Client: What is the target, and where does the binder sit?

Consultant: It is a KTSC domain, and the site spans helices, strands and loops rich in tyrosine and lysine. Every structure and outcome here comes from prediction, not measurement.

Client: The target sequence is: MKRQKVLSPTIRSIGWSSDYNVLEVEFINNFIYQYYYITKSKYLNLMHSPSIETGLLYLGKIHPYRRVFP

The starting 85-residue minibinder is: MSLKEKLKKVAKKFQKELNKVDNETDKLFFKLNPNYKYGAGPEEESNIPKPSPETIKLFQKEEKMVEKIDKRKEKVVEEIEKLEQ

Backbone model:
Amino acid sequence: MKRQKVLSPTIRSIGWSSDYNVLEVEFINNFIYQYYYITKSKYLNLMHSPSIETGLLYLGKIHPYRRVFP
Amino acid sequence: MSLKEKLKKVAKKFQKELNKVDNETDKLFFKLNPNYKYGAGPEEESNIPKPSPETIKLFQKEEKMVEKIDKRKEKVVEEIEKLEQ
């Protein structure tokens, strides 16, 4: 999945797949997480959030997620 | 009204439209998936089922609705910027 760099103290990059509705997040400690059932509107709201790390905490309360690396 | 204020009003209007699509999509998702549990857990608790074909169709419809909203927003922003230049 292609990811783009973001301005955040804890998150290095974020990508989203419209084919699978999966959000993929790379943290600065090199952990990679996938969040599932992510719609386009939820992805756009995250990427336009003033604090992406805070928006991601909210998504994690609603959506299942999994650490996929390491 | 300044350009900045006009663009802020436009952004706010289209954000309300996106929120409506998001809310309606969530409503339909939970109707299609009445046993869905919030999975805010560690990865070892996760048994994440694949979305049903109906859920996939719902997400595809949502994506098309969002794309239409984004295109309308882009046109409105272009019109405002032309008039102020």
């Amino acid at each position: 999945m292609k990811r783009q760099k973001v301005l955040s103290p804890t998150i290095r990059s974020i990508g989203w797949s419209s084919d699978y509705n999966v959000l993929e997040v790379e943290f600065i400690n090199n952990f990679i997480y996938q969040y599932y059932y992510i719609t386009k509107s939820k992805y756009l709201n995250l990427m336009h959030s003033p604090s992406i790390e805070t928006g991601l905490l909210y998504l994690g309360k609603i959506h299942p997620y999994r650490r996929v690396f390491p | 009204m300044s350009l900045k204020e006009k663009l802020k009003k436009v952004a706010k209007k289209f954000q309300k439209e996106l929120n409506k699509v998001d809310n309606e999509t969530d409503k339909l998702f939970f109707k299609l998936n009445p046993n869905y549990k919030y999975g805010a857990g560690p990865e070892e608790e996760s048994n994440i089922p694949k979305p049903s074909p109906e859920t996939i169709k719902l997400f595809q419809k949502e994506e098309k609705m969002v794309e239409k909203i984004d295109k309308r927003k882009e046109k409105v922003v272009e019109e405002i910027e032309k008039l102020e230049q």

Binder Phe29 grazes target Tyr37, while Phe59 rests against target Asn21, Tyr37 and Thr39. What if both helical phenylalanines become Tyr?

Consultant: Computed binding drops sharply. The mutant cannot be placed reliably, so contacts cannot show which added hydroxyl matters.

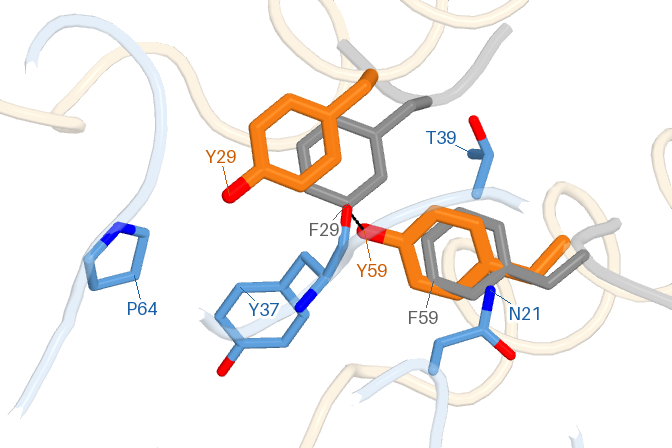
Phe29 and Phe59 to Tyr, with old side chains gray, new ones orange, and target Asn21, Tyr37, Thr39 and Pro64 blue. In every panel, a dashed line is a polar contact in that particular model; only those that persist from model to model count as bonds in the text.

Client: And Ala40 to Thr, in the binder's loop? Alanine skims target Gly60, His63 and Tyr65.

Consultant: Predicted binding is about the same. Threonine only brushes target Lys61 and Tyr65, and is not kept.

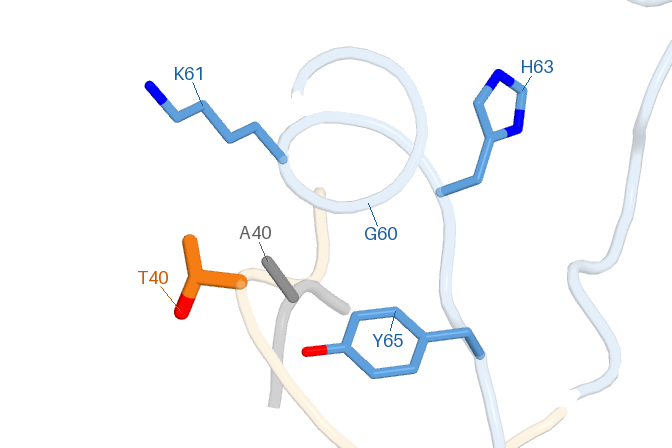
Ala40 to Thr, near target Gly60, Lys61, His63 and Tyr65.

Client: What about Leu28 to Ile, in the first helix, where leucine has no lasting target contact?

Consultant: The calculation is indifferent. Isoleucine makes none either, and the starting design stays.

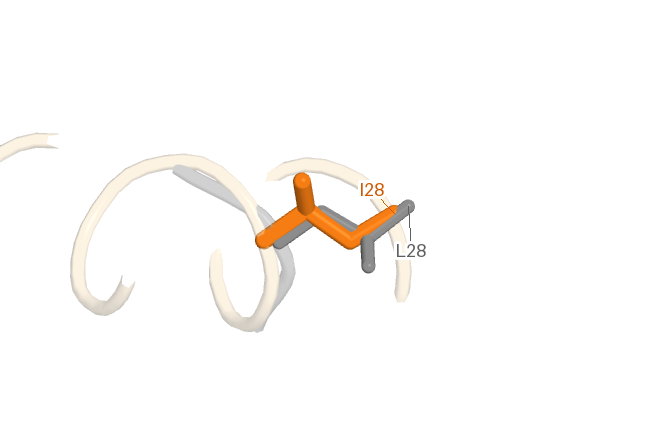
Leu28 to Ile, with no target residue close enough to draw.

Client: Glu63 to Asp with Val66 to Pro, in the second helix? Both originals touch target Lys40, and valine also meets Ser41.

Consultant: This mutant is strongly disfavored by the calculation, and no dependable pose emerges. Proline may disrupt the helix, though its effect is not isolated.

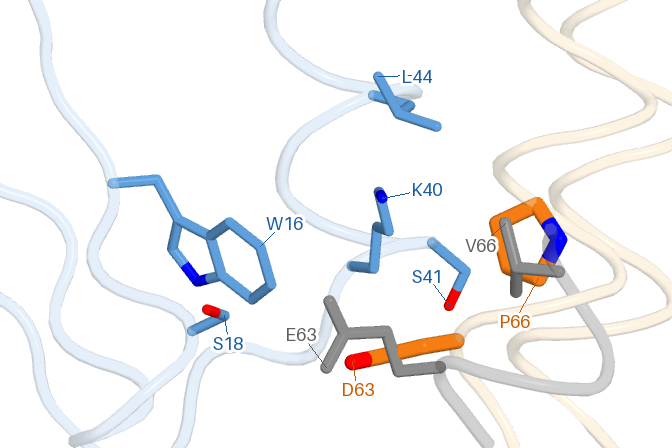
Glu63 to Asp and Val66 to Pro, near target Trp16, Ser18, Lys40, Ser41 and Leu44.

Client: Pro49 to Gly with Glu63 to Met? The loop proline's backbone hydrogen-bonds to target Tyr37, and glutamate meets target Lys40.

Consultant: Computed binding goes down. Glycine keeps the bond, and methionine touches target Ser18 and Lys40. A looser loop or the lost negative charge could be responsible.

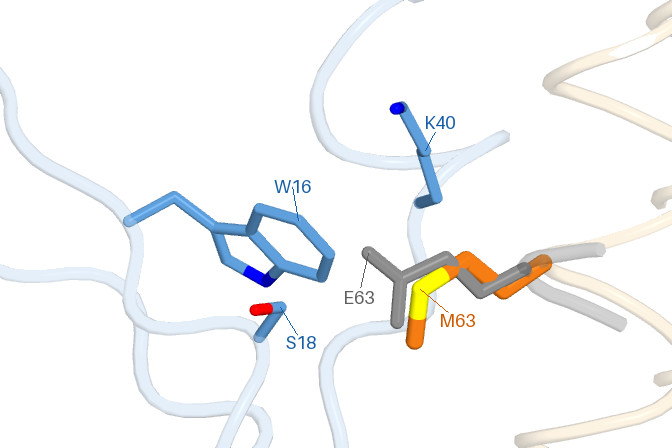
Glu63 to Met, near target Trp16, Ser18 and Lys40.

Client: How about Pro51 to Leu, where the loop leans on target Tyr37?

Consultant: It is predicted to bind better, becoming the best design so far. Leucine reaches target Asn21 as well as Tyr37, probably covering that patch more fully, although neighboring contacts also shift.

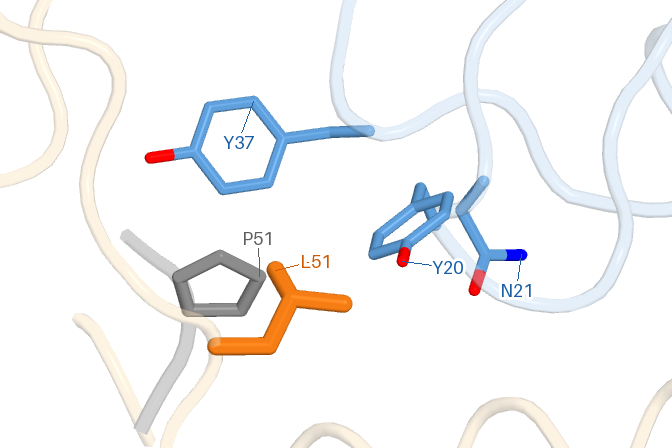
Pro51 to Leu, near target Tyr20, Asn21 and Tyr37.

Client: From there, Leu51 to Gly with Phe59 to Tyr? Leucine touches target Asn21 and Tyr37, and phenylalanine target Asn21 and Thr39.

Consultant: Computed binding falls steeply. Tyrosine contacts all three, but glycine loses steady contact. Lost packing, the added hydroxyl or both may be the cause.

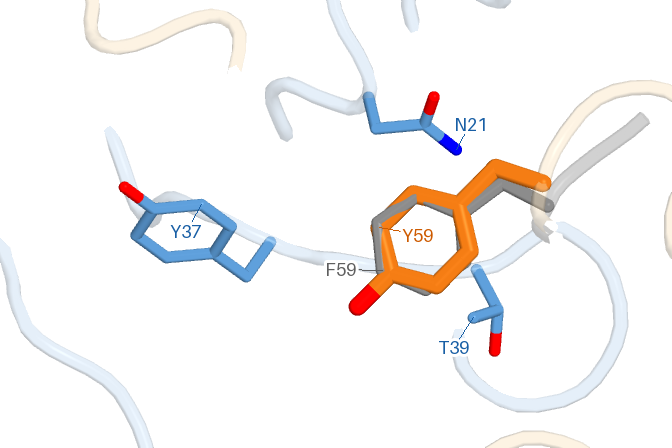
Phe59 to Tyr, near target Asn21, Tyr37 and Thr39.

Client: Gln15 to Arg with Gly41 to Tyr? The first-helix glutamine hydrogen-bonds to target Asn45, and the loop glycine hardly reaches target Tyr65.

Consultant: Computed binding goes up, and both carry forward. Arginine only grazes Asn45. Tyrosine lies against target Tyr36, Pro64 and Arg66, and both it and binder Gly39 form backbone hydrogen bonds with the backbone of target Tyr65. The ring plausibly anchors the loop along that strand, but neither substitution appears alone.

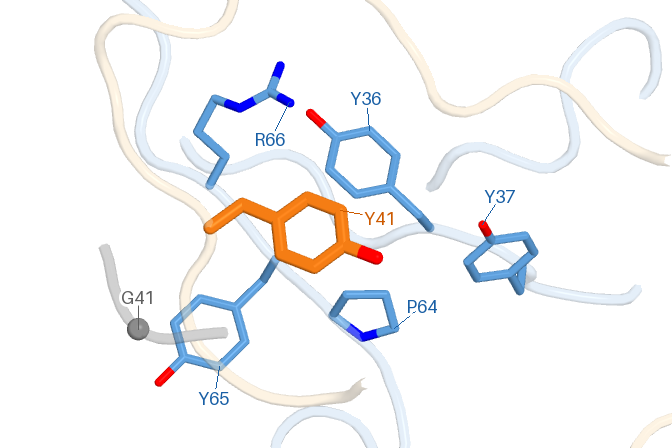
Gly41 to Tyr, with the old binder overlaid on the new pose, near target Tyr36, Tyr37, Pro64, Tyr65 and Arg66.

Client: Leu18 to Glu with Asp26 to Tyr, in the first helix? Leucine sits against target Leu44 and Asn45, and aspartate forms a salt bridge with target Lys42.

Consultant: That mutant is predicted to bind far worse. Glutamate merely skims Asn45. Tyrosine touches target Lys42, Ile62 and His63, hydrogen-bonding to His63 and the Tyr37 backbone. These gains apparently cannot offset losing the nonpolar packing, the salt bridge and hydrogen bonds elsewhere.

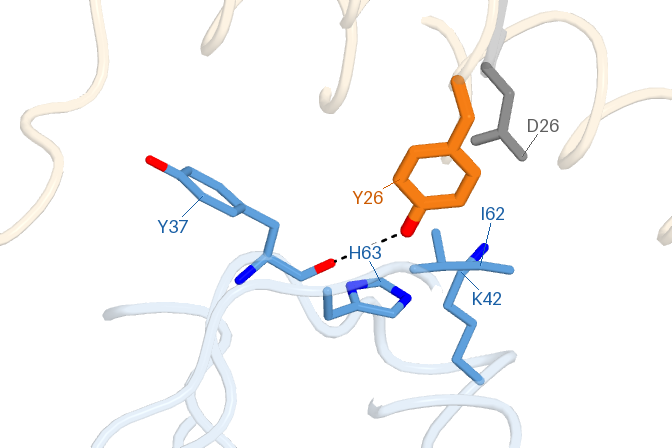
Asp26 to Tyr, with the old binder overlaid on the new pose, near target Tyr37, Lys42, Ile62 and His63.

Client: What of Tyr38 to Pro? This loop tyrosine contacts target Ile62 and His63.

Consultant: Computed binding holds steady. Proline still meets Ile62, so the aromatic ring seems dispensable, but the substitution is not kept.

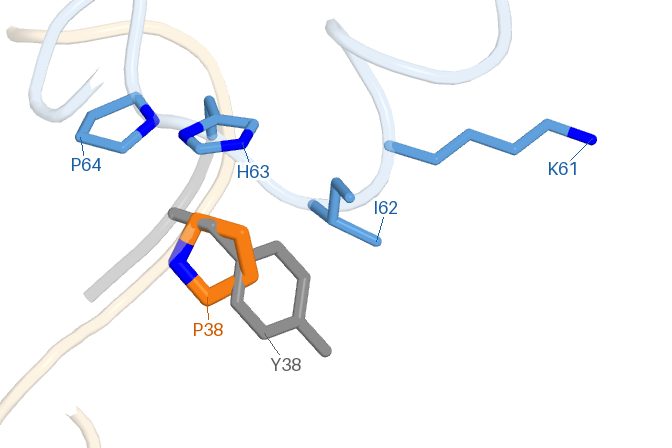
Tyr38 to Pro, near target Lys61, Ile62, His63 and Pro64.

Client: Asp22 to Ala with Ala40 to Glu? The first-helix aspartate makes a salt bridge with target Lys42, and alanine now rests on target Tyr65.

Consultant: Predicted binding hardly moves, so neither carries forward. Both positions still touch their partners. The salt bridge is gone, so it may be unnecessary, or offset by new contacts elsewhere.

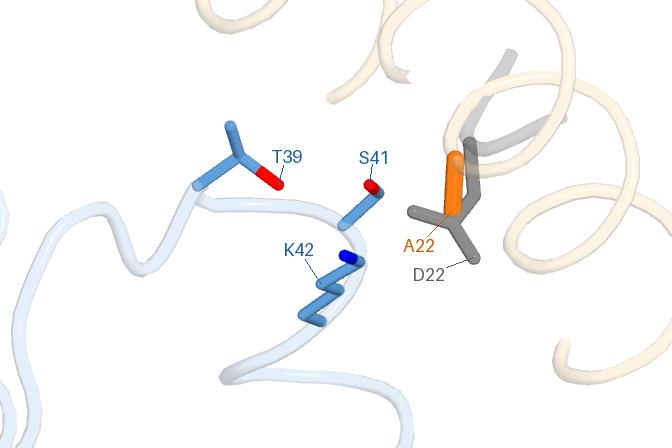
Asp22 to Ala, near target Thr39, Ser41 and Lys42.

Client: And Leu18 to Gln alone, where leucine meets target Leu44 and Asn45?

Consultant: The calculation disfavors it. Glutamine only brushes target Ser41 and Leu44. As with glutamate, a polar side chain seems a poor replacement for leucine against leucine.

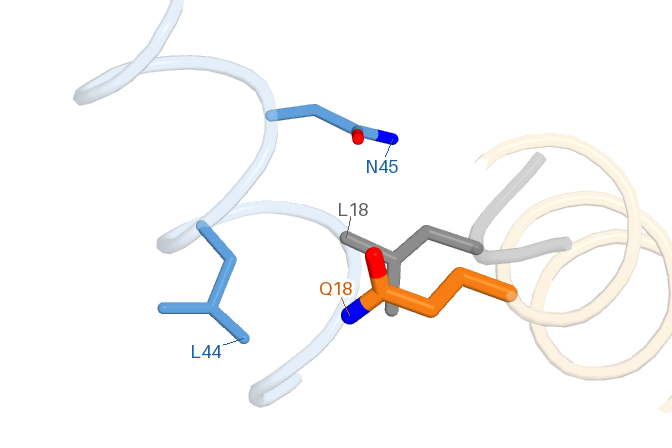
Leu18 to Gln, near target Leu44 and Asn45.

Client: Asp22 to Glu with Glu43 to Gln? Aspartate pairs with target Lys42, and the loop glutamate touches target Arg67.

Consultant: Computed binding goes far down. Binder Glu22 touches Lys42 without the salt bridge and hydrogen-bonds to target Asn45, while glutamine adds a bond to the Arg67 backbone. The alanine mutant tolerates losing that bridge, so these contacts do not explain the drop.

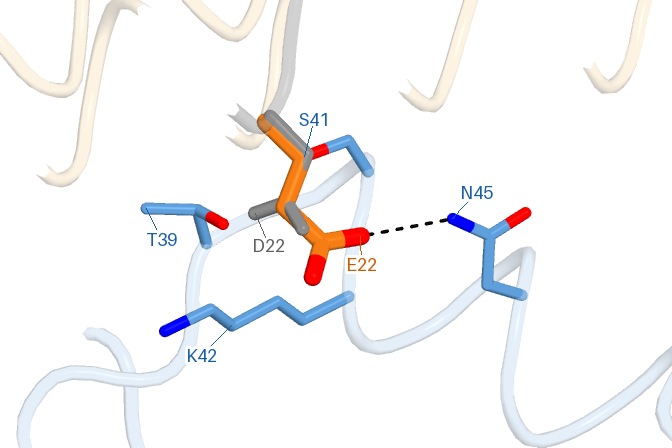
Asp22 to Glu, near target Thr39, Ser41, Lys42 and Asn45.

Client: Pro42 to Asp with Pro49 to Ala, in the loop? The first proline's backbone hydrogen-bonds to target Arg66, and the second lies against target Tyr36 and Tyr37.

Consultant: The pair is heavily disfavored by the calculation. The pose changes, with aspartate just grazing target Tyr65 and alanine making no stable contact. One or both prolines probably hold the loop in shape.

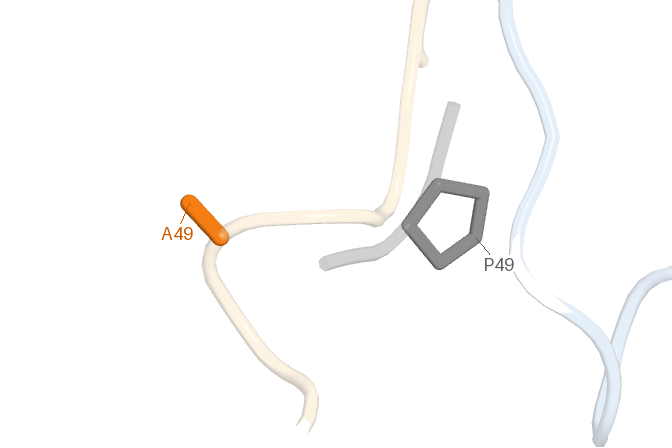
Pro49 to Ala, with the old binder overlaid on the new pose and no target residue close enough to draw.

Client: Asp22 to Ala with Ile48 to Pro? Aspartate pairs with target Lys42, and the loop isoleucine touches target Tyr20, Val22 and Tyr36.

Consultant: This mutant is predicted to bind better and becomes the best design so far. Proline keeps those three contacts, alanine touches Lys42, and binder Val21 gains target Ser41. Proline may stiffen the loop usefully, since the other Ala22 mutant is neutral, but the credit is uncertain.

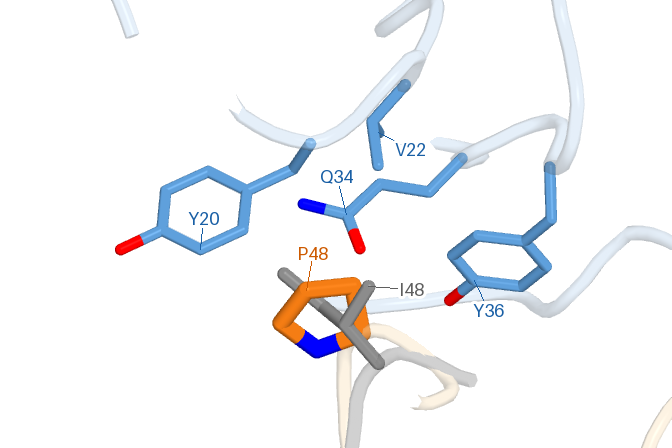
Ile48 to Pro, near target Tyr20, Val22, Gln34 and Tyr36.

Client: Glu62 to Asp, in the second helix? Glutamate touches target Thr39 and Lys40, hydrogen-bonding to the Lys40 and Ser41 backbone and the Ser41 side chain.

Consultant: Computed binding is essentially unchanged, and glutamate stays. Aspartate preserves those hydrogen bonds, suggesting that the carboxylate matters more than the length.

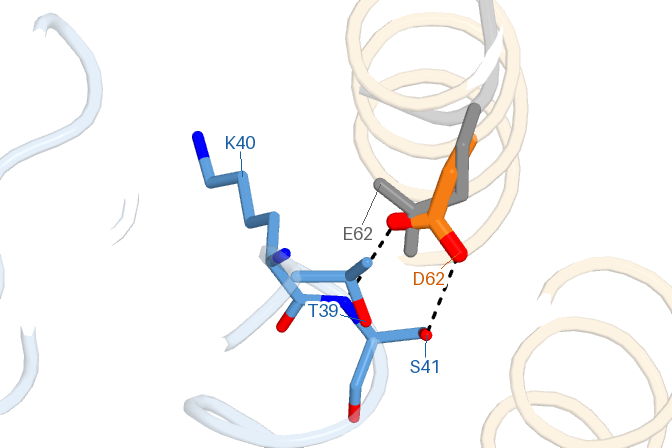
Glu62 to Asp, near target Thr39, Lys40 and Ser41.

Client: Tyr38 to Ile with Phe59 to Met? Tyrosine meets target Ile62, and phenylalanine target Asn21, Tyr37 and Thr39.

Consultant: Computed binding goes down sharply. The partners are unchanged, so contacts offer no explanation. Since position 38 tolerates proline, losing the phenylalanine ring is the likelier cause, though unproven.

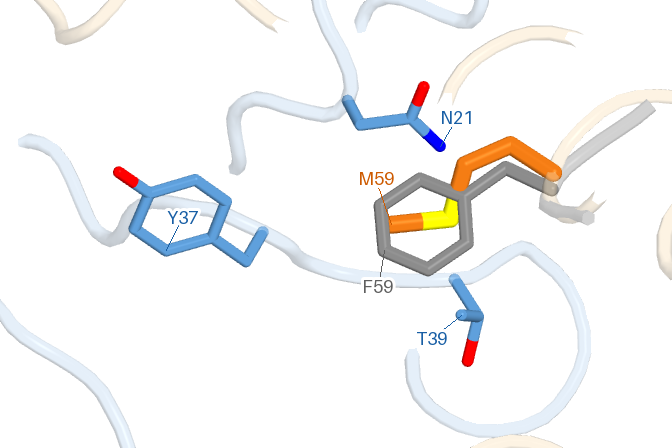
Phe59 to Met, near target Asn21, Tyr37 and Thr39.

Client: Which design is best overall?

Consultant: The one combining Gln15 to Arg, Asp22 to Ala, Gly41 to Tyr, Ile48 to Pro and Pro51 to Leu. It is predicted to bind far better than the start, with a confidently modelled interface. Its sequence is: MSLKEKLKKVAKKFRKELNKVANETDKLFFKLNPNYKYGAYPEEESNPPKLSPETIKLFQKEEKMVEKIDKRKEKVVEEIEKLEQ

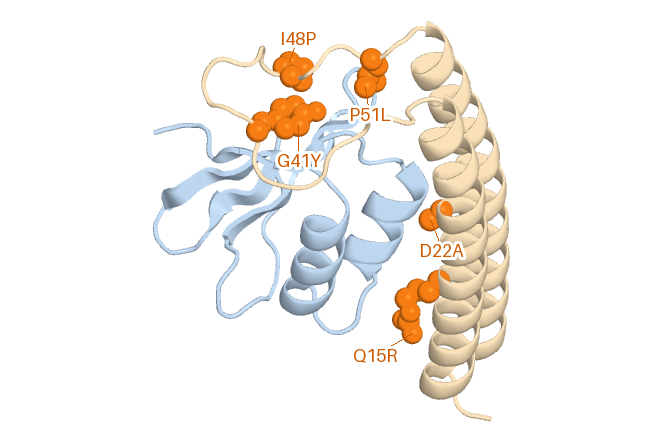
The final complex, with the target pale blue, the binder pale orange and substituted side chains as orange spheres.

Client: So what does this target want from a binder?

Consultant: The predictions favor nonpolar packing: binder Leu18 against target Leu44, and binder Leu51 and Phe59 over target Asn21 and Tyr37. They favor a loop with prolines at 42, 48 and 49 and an aromatic Tyr41, its backbone paired with target Tyr65. Binder Asp26 and Glu67 retain salt bridges to target Lys42 and Lys40, respectively. Either acidic side chain serves at binder position 62, and alanine suffices at 22.

The calculation disfavors polar replacements for binder Leu18. On the weaker evidence of paired substitutions, it also argues against replacing binder Phe59, Pro42 or Pro49, shrinking Leu51 to glycine, enlarging residue 22 or 26, and putting proline at 66 in the second helix.